Student: A phenylalanine near the start of the target chain sits at the binding site. The target is a Deinococcus Rrf2 family protein: MFSQTTEYALRAVVTLAGAADRPLTTAEIAERTQVPPGYLSKVLQTLGRAGLIQASRGLRGGYRLSRPAHAIPMLEVVNAVGPLGRVRECPLGLPQHTALCPLHRQIDDAVAHIERQLASKTLHDMIDPALTVPGAPGTGTPDPAPGLLARALEPSAP

The starting design is a 65-residue minibinder: SKKAEREANYASKVLQIAIYTMRITKGEGMSIEGFEDLYNNTKPYLTKKQQKKIDKEFEAYKAAQ

Folding the sequences together gives this model.
């Protein structure tokens, strides 16, 4: 299942990617992503355990990506918190496809295409260019938080 | 019923990610017609709520093309 956890994780890491090297607190991430704070804490813990983000302590503490956004494939985030899972076994034990269900074969082929595309795109590629105005990130168009899949590629109005 | 619910949720997840991926790749790898074929074959197994969500996302994708 593409869980709320996966959607929330993608919102969080794209938000951190847009902040470049500036750490963001949990509150700043929650505000920008509109992820419920209780969910966000669990998402950040999972991402930290996967080595995708790191925390720093103190007054200027917060979270940031562990690697540059251009070095983190989208698929790595998905796999860390909720892999898509391939339909690699048919109900009859056949290795590549479900012989009795063309729909499961079609879905598995779609998953394979999706995984290849997510592996070819980085978190940097997902930063909304309309939100990355020079000198003032996030001031031009509100970061649309819900439904990253539906909103990450929508053109922002200028 | 639980198995059917899990299969519906999985199919819905795959469809939602497919639209997302089509958007970021500008349709490379899966055409609108390819997605419609997958969705139409999958639609009878989805809840009405799942269908409504996918319809909204797919219509937005098509309008942006």
């Amino acid at each position: 299942m593409f869980s709320q956890t996966t959607e929330y994780a993608l919102r969080a890491v794209v938000t951190l990617a847009g902040a470049a090297d500036r750490p963001l607190t949990t509150a700043e991430i929650a505000e920008r992503t509109q992820v419920p704070p209780g969910y966000l804490s669990k998402v950040l813990q999972t991402l930290g355990r996967a080595g995708l983000i790191q925390a720093s302590r103190g007054l200027r503490g917060g979270y940031r990506l562990s690697r540059p956004a251009h070095a983190i494939p989208m698929l790595e985030v998905v796999n860390a918190v909720g892999p898509l899972g391939r339909v690699r076994e048919c109900p009859l034990g056949l290795p590549q496809h479900t012989a009795l269900c063309p729909l499961h074969r079609q879905i598995d082929d779609a998953v394979a295409h999706i995984e290849r595309q997510l592996a070819s795109k980085t978190l940097h590629d997902m930063i909304d260019p309309a939100l990355t105005v020079p000198g003032a990130p996030g001031t031009g168009t509100p970061d649309p938080a819900p439904g990253l899949l539906a909103r990450a590629l929508e053109p922002s109005a200028p | 019923s639980k198995k059917a619910e899990r299969e519906a949720n999985y199919a819905s997840k795959v469809l939602q990610i497919a639209i997302y991926t089509m958007r970021i790749t500008k349709g490379e790898g899966m055409s609108i017609e390819g997605f419609e074929d997958l969705y139409n074959n999958t639609k009878p197994y989805l809840t009405k709520k799942q269908q409504k969500k996918i319809d909204k996302e797919f219509e937005a994708y098509k309008a942006a093309q």

Tutor: All structures and outcomes here are computed predictions, untested by experiment. Each step is compared with the running best, initially this design.

Student: Binder V14, in helix 1, rests against target I107 and V111. What does V14F do?

Tutor: Predicted affinity falls sharply, and the model finds no reliable placement for the binder. The ring probably needs more room than these residues leave.

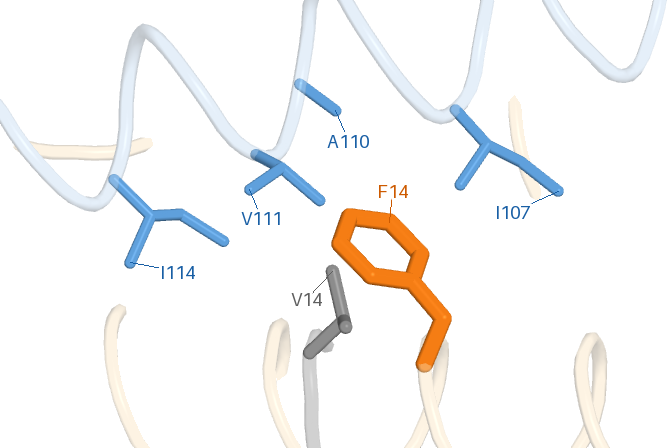
V14F near target I107 and V111, with the old side chain gray, the new one orange and target residues blue. Each close-up shows one of several predicted models, with close polar atoms joined by dashes; some don't hold up in repeat predictions, and the text doesn't count them.

Student: And V14R, facing the same pair?

Tutor: It is far less likely to bind, by the model. The pose is again uncertain; a long, charged side chain presumably suits this hydrophobic spot badly.

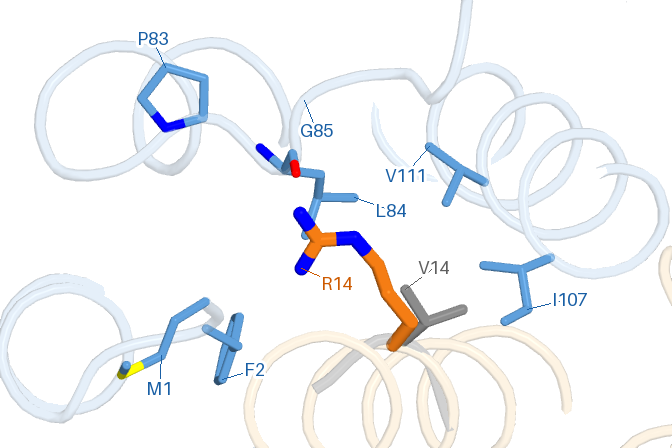
V14R laid onto the earlier design's pose, near target L84, I107 and V111.

Student: Along helix 1, I17 touches target F2, L84 and I114. How does I17A fare?

Tutor: It is predicted to bind more tightly and becomes the running best. Alanine keeps only F2, so the contacts alone don't explain the gain.

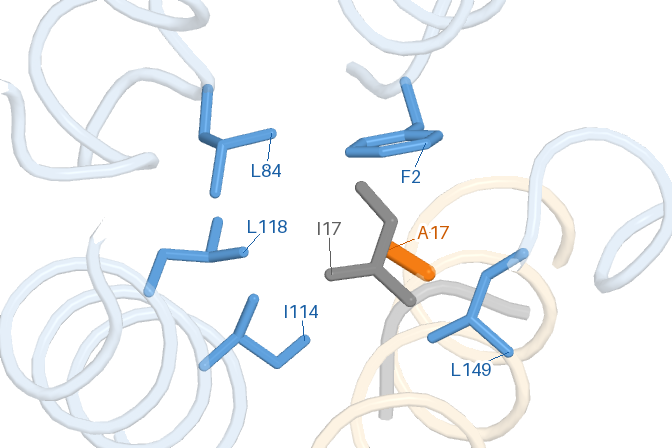
I17A with target F2, L84 and I114.

Student: Y10, also in helix 1, lies against target V87 and I107. What about Y10V?

Tutor: Predicted affinity falls. The binder shifts, and valine meets target P91 and L92 instead. Tyrosine's reach may help hold the helix in place.

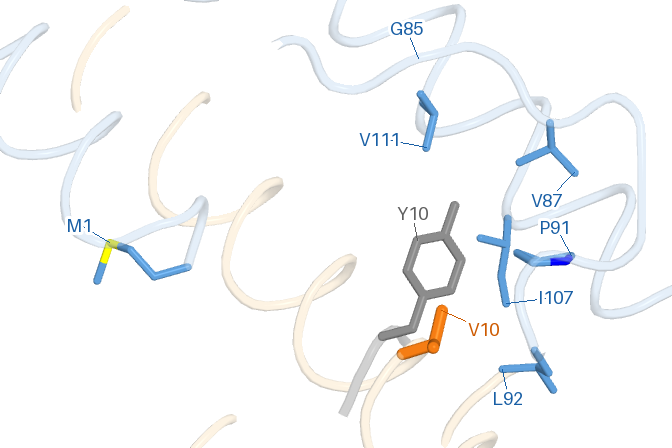
Y10V with target V87, P91, L92 and I107.

Student: In helix 2, N41 hydrogen-bonds to target Q106. What happens with N41Y?

Tutor: It is a poorer predicted binder. Tyrosine touches target L103 and Q106, but that packing apparently fails to repay the lost hydrogen bond.

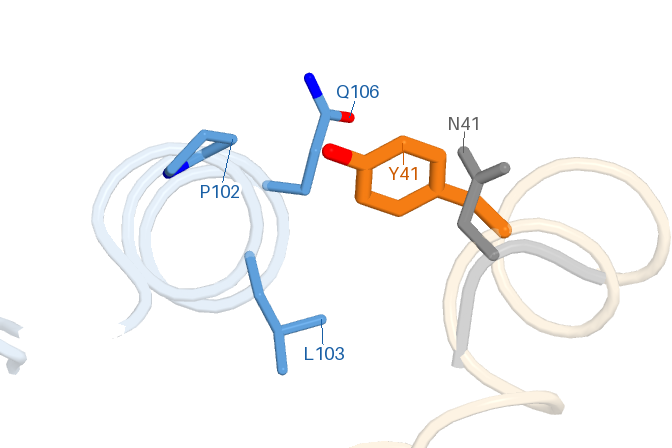
N41Y beside target L103 and Q106.

Student: A18, in helix 1, only grazes target I114. Does A18V matter?

Tutor: Predicted affinity hardly moves, so alanine stays. Valine makes fuller contact with I114, while elsewhere a hydrogen bond to target A152 appears and another to H113 disappears.

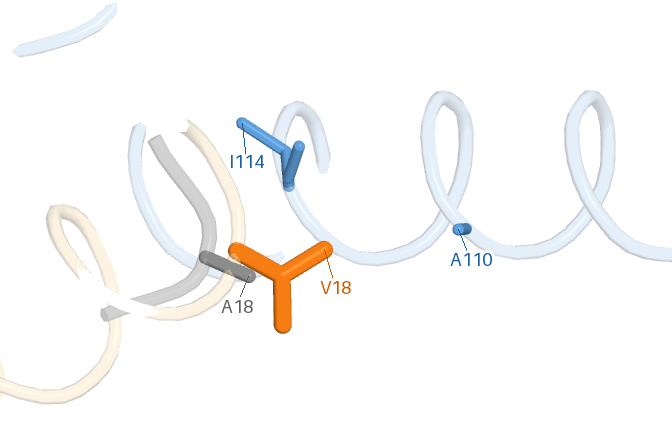
A18V beside target A110 and I114.

Student: What if V14A shrinks the valine facing target I107 and V111?

Tutor: The design is predicted to bind more weakly. Alanine keeps I107 but loses V111, and the pose moves. Given the phenylalanine and arginine results, valine seems to match both the space and its nonpolar character.

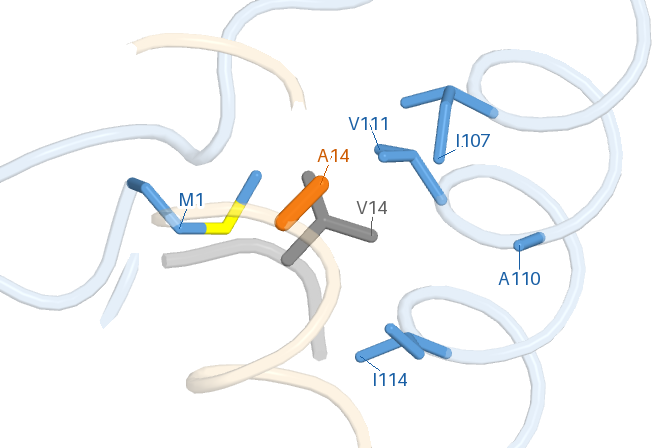
V14A with target I107 and V111.

Student: Binder A17 now touches just target F2. What does A17W give?

Tutor: About the same predicted affinity, so alanine remains. Tryptophan reaches target F2, T6, V78, L84, I114 and L118. Bulk can evidently fit here, yet the extra contact brings no clear benefit.

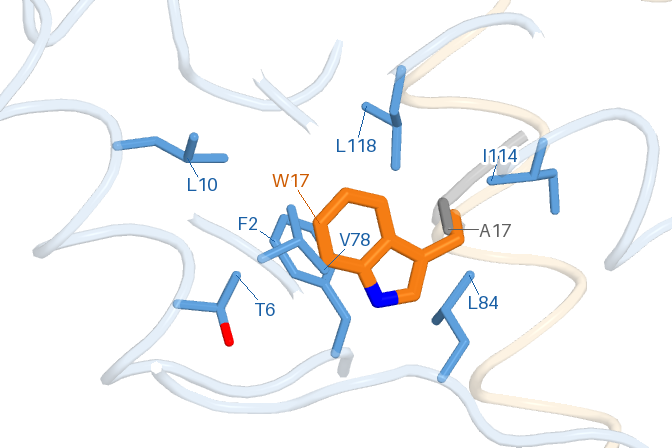
A17W among target F2, T6, V78, L84, I114 and L118.

Student: A60, in helix 3, has no lasting contact with the target. And A60H?

Tutor: It is about as likely to bind, by the model, and isn't kept. Histidine finds no steady partner either, probably because it lies outside the interface.

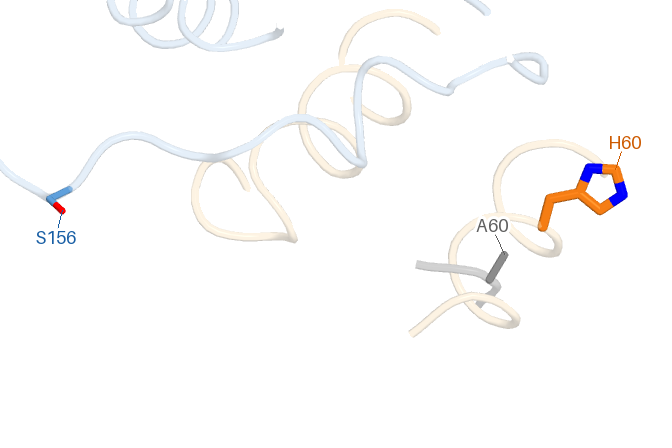
A60H with target S156.

Student: Y20, in helix 1, sits against target F2, L10 and L153. How does Y20F compare?

Tutor: Predicted affinity rises, and the running best becomes I17A+Y20F. The ring keeps those neighbors and adds target M74 and L118, while binder R23 gains a hydrogen bond to the backbone of target A152. Shedding the polar hydroxyl likely lets the ring settle into this hydrophobic pocket.

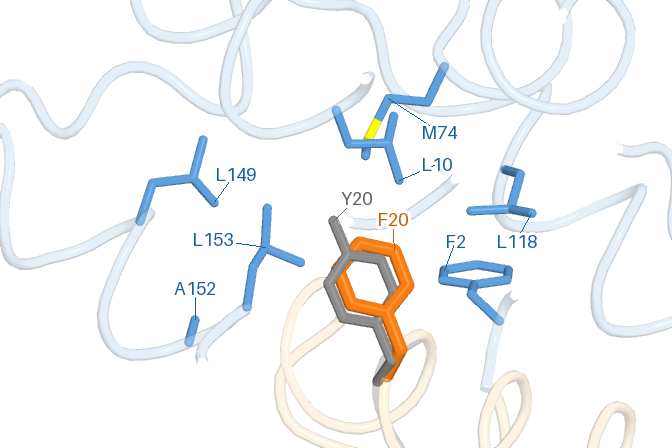
Y20F among target F2, L10, M74, L118 and L153.

Student: In that design, A17 contacts target F2, L84 and I114. What about A17L?

Tutor: It is predicted to bind more weakly. Leucine adds target L118, but binder Y10 and R23 lose their hydrogen bonds to the target backbone. Since tryptophan is tolerated before Y20F, size alone is a doubtful explanation; shape may matter.

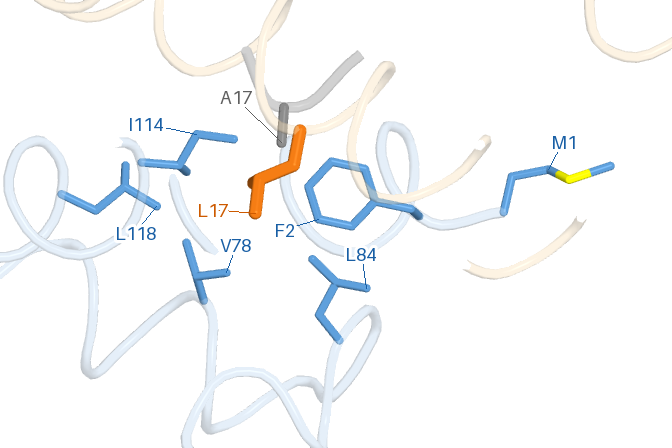
A17L with target F2, L84, I114 and L118.

Student: Y45, in helix 2, leans on target L103. What does Y45F change?

Tutor: Predicted affinity holds level, and tyrosine stays. Phenylalanine touches L103 too, suggesting that this hydroxyl matters little.

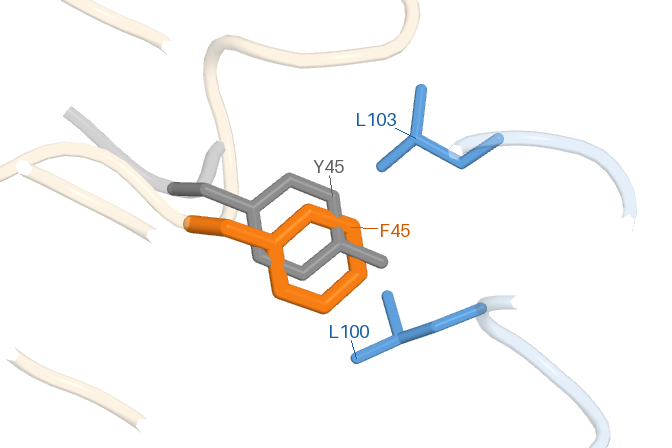
Y45F beside target L100 and L103.

Student: Binder F20 nestles among target F2, L10, M74, L118 and L153. What follows from F20R?

Tutor: A far poorer predicted binder. In a shifted pose, arginine forms a salt bridge with target E7 and hydrogen-bonds to the F2 backbone, but loses the rest of the pocket. Those polar links apparently cannot replace a buried ring.

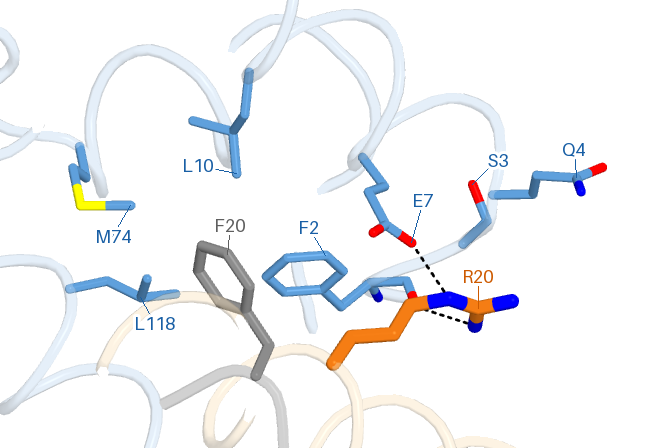
F20R with target F2, E7, L10, M74 and L118.

Student: Binder A18 now rests on target I114. And A18S?

Tutor: Predicted binding is much the same, so alanine is retained. Serine only brushes I114, which suggests that this contact contributes little.

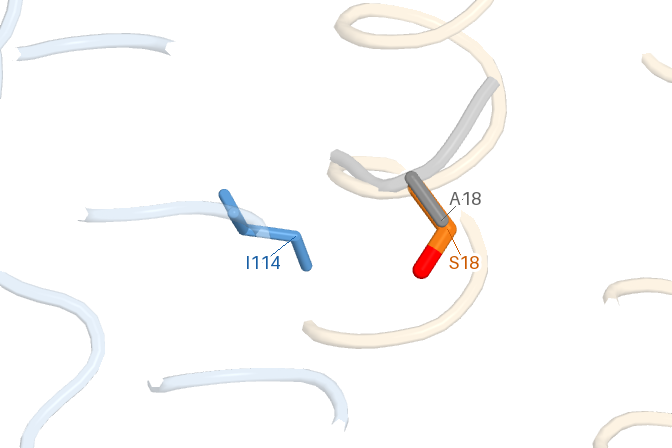
A18S beside target I114.

Student: D37, in helix 2, hydrogen-bonds to target Q106. How does the D37S step go?

Tutor: Predicted affinity is essentially unchanged, and aspartate stays. Serine has no stable contact, but the binder shifts and its E28 forms a salt bridge with target K121, possibly compensating.

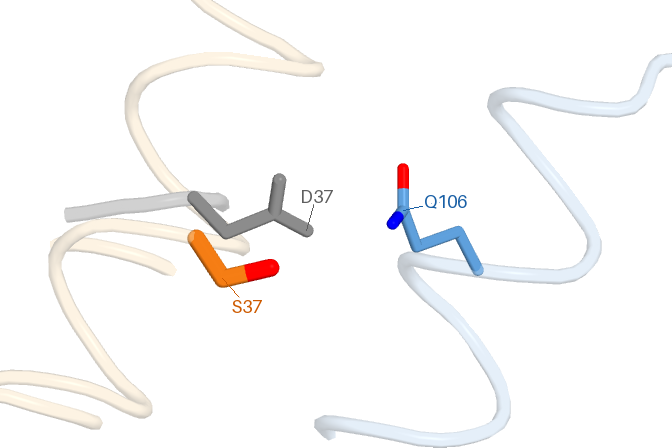
D37S with target Q106.

Student: K3, early in helix 1, touches target L92. What about K3V?

Tutor: It is a comparable predicted binder and isn't adopted. Valine also meets L92, so lysine's charge seems dispensable here.

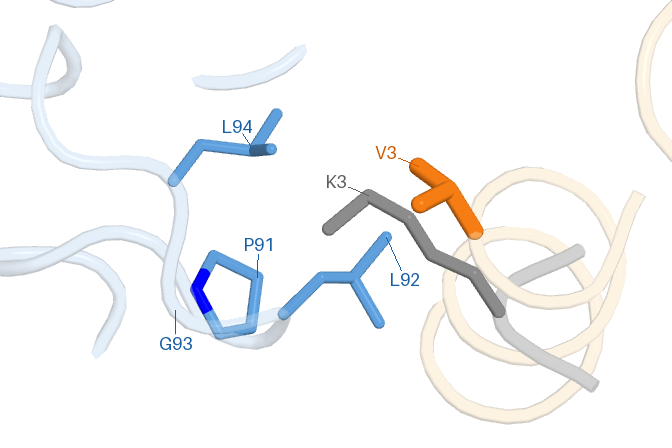
K3V near target L92 and L94.

Student: What does F20W do to the ring lying among target F2, L10, M74, L118 and L153?

Tutor: The design is less likely to bind, by the model. Tryptophan keeps those partners, but binder A17 loses target I114 and binder T25 loses target Q117. The larger ring may nudge the helix away.

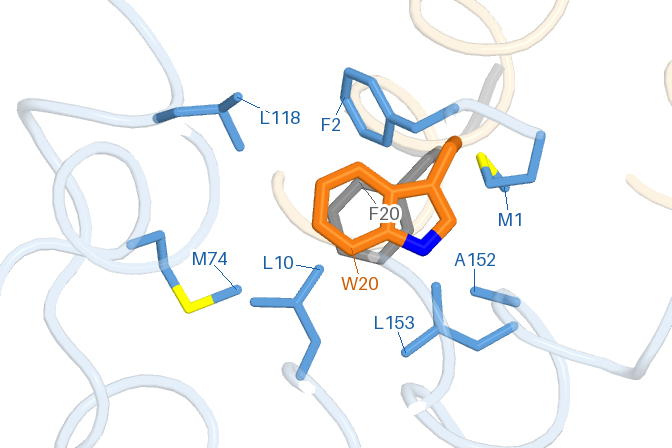
F20W among target F2, L10, M74, L118 and L153.

Student: A11, in helix 1, has no consistent target contact. And A11I?

Tutor: That is a better predicted binder, so the substitution joins the running best. Isoleucine reaches target I107, probably extending the hydrophobic patch beside binder V14.

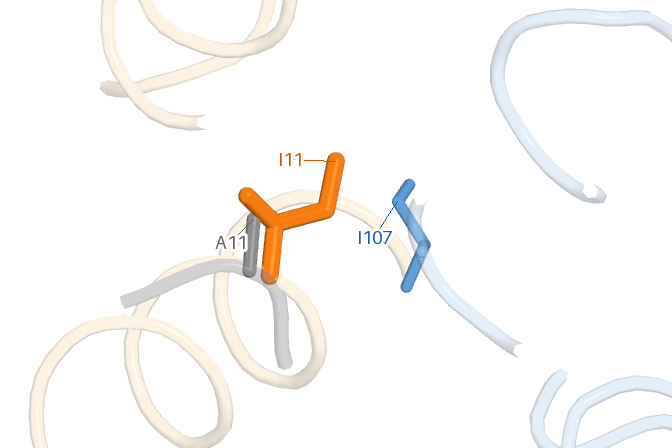
A11I beside target I107.

Student: R23, late in helix 1, touches target A152 and hydrogen-bonds to its backbone. What does R23I do?

Tutor: Predicted affinity stays about level, and arginine remains. Isoleucine merely skims A152 and loses the hydrogen bond, which therefore seems to add little.

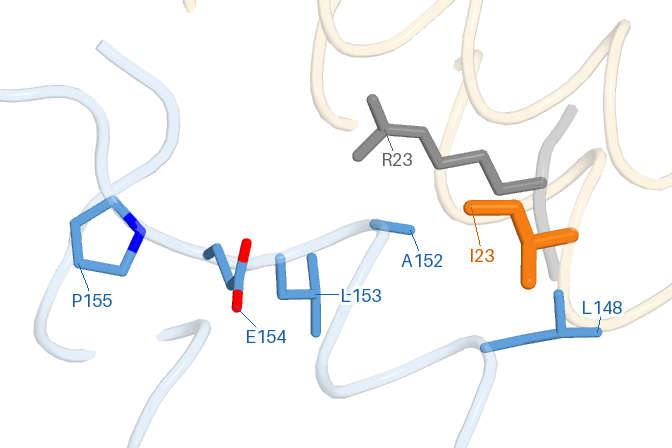
R23I near target A152 and L153.

Student: Which design is best overall?

Tutor: A11I+I17A+Y20F, which has a confidently modelled interface and is predicted to bind far more tightly than the start: SKKAEREANYISKVLQAAIFTMRITKGEGMSIEGFEDLYNNTKPYLTKKQQKKIDKEFEAYKAAQ

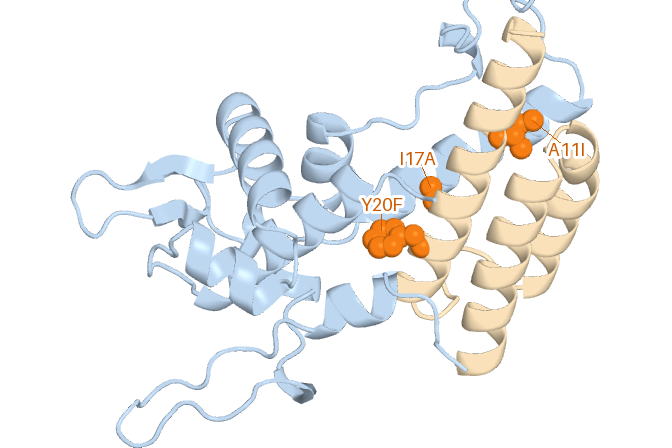
The whole final complex, with the target pale blue, the binder pale orange and the side chains of A11I+I17A+Y20F as orange spheres.

Student: So what does this target want from a binder?

Tutor: The predictions favor a closely fitted hydrophobic face on helix 1: phenylalanine at 20 for the pocket around target F2, valine at 14 against target I107 and V111, and isoleucine at 11 reaching I107. At binder position 17, alanine suffices and does better than isoleucine or leucine. They also favor keeping binder Y10, which meets target V87 and hydrogen-bonds to the G85 backbone, and binder N41, which hydrogen-bonds to target Q106.

Binder positions 3, 18, 23, 37, 45 and 60 tolerate the substitutions tried. The predictions argue most strongly against arginine at 14 or 20 and phenylalanine at 14, and they also disfavor shrinking 10 or 14, tyrosine at 41, and either tyrosine or tryptophan at 20.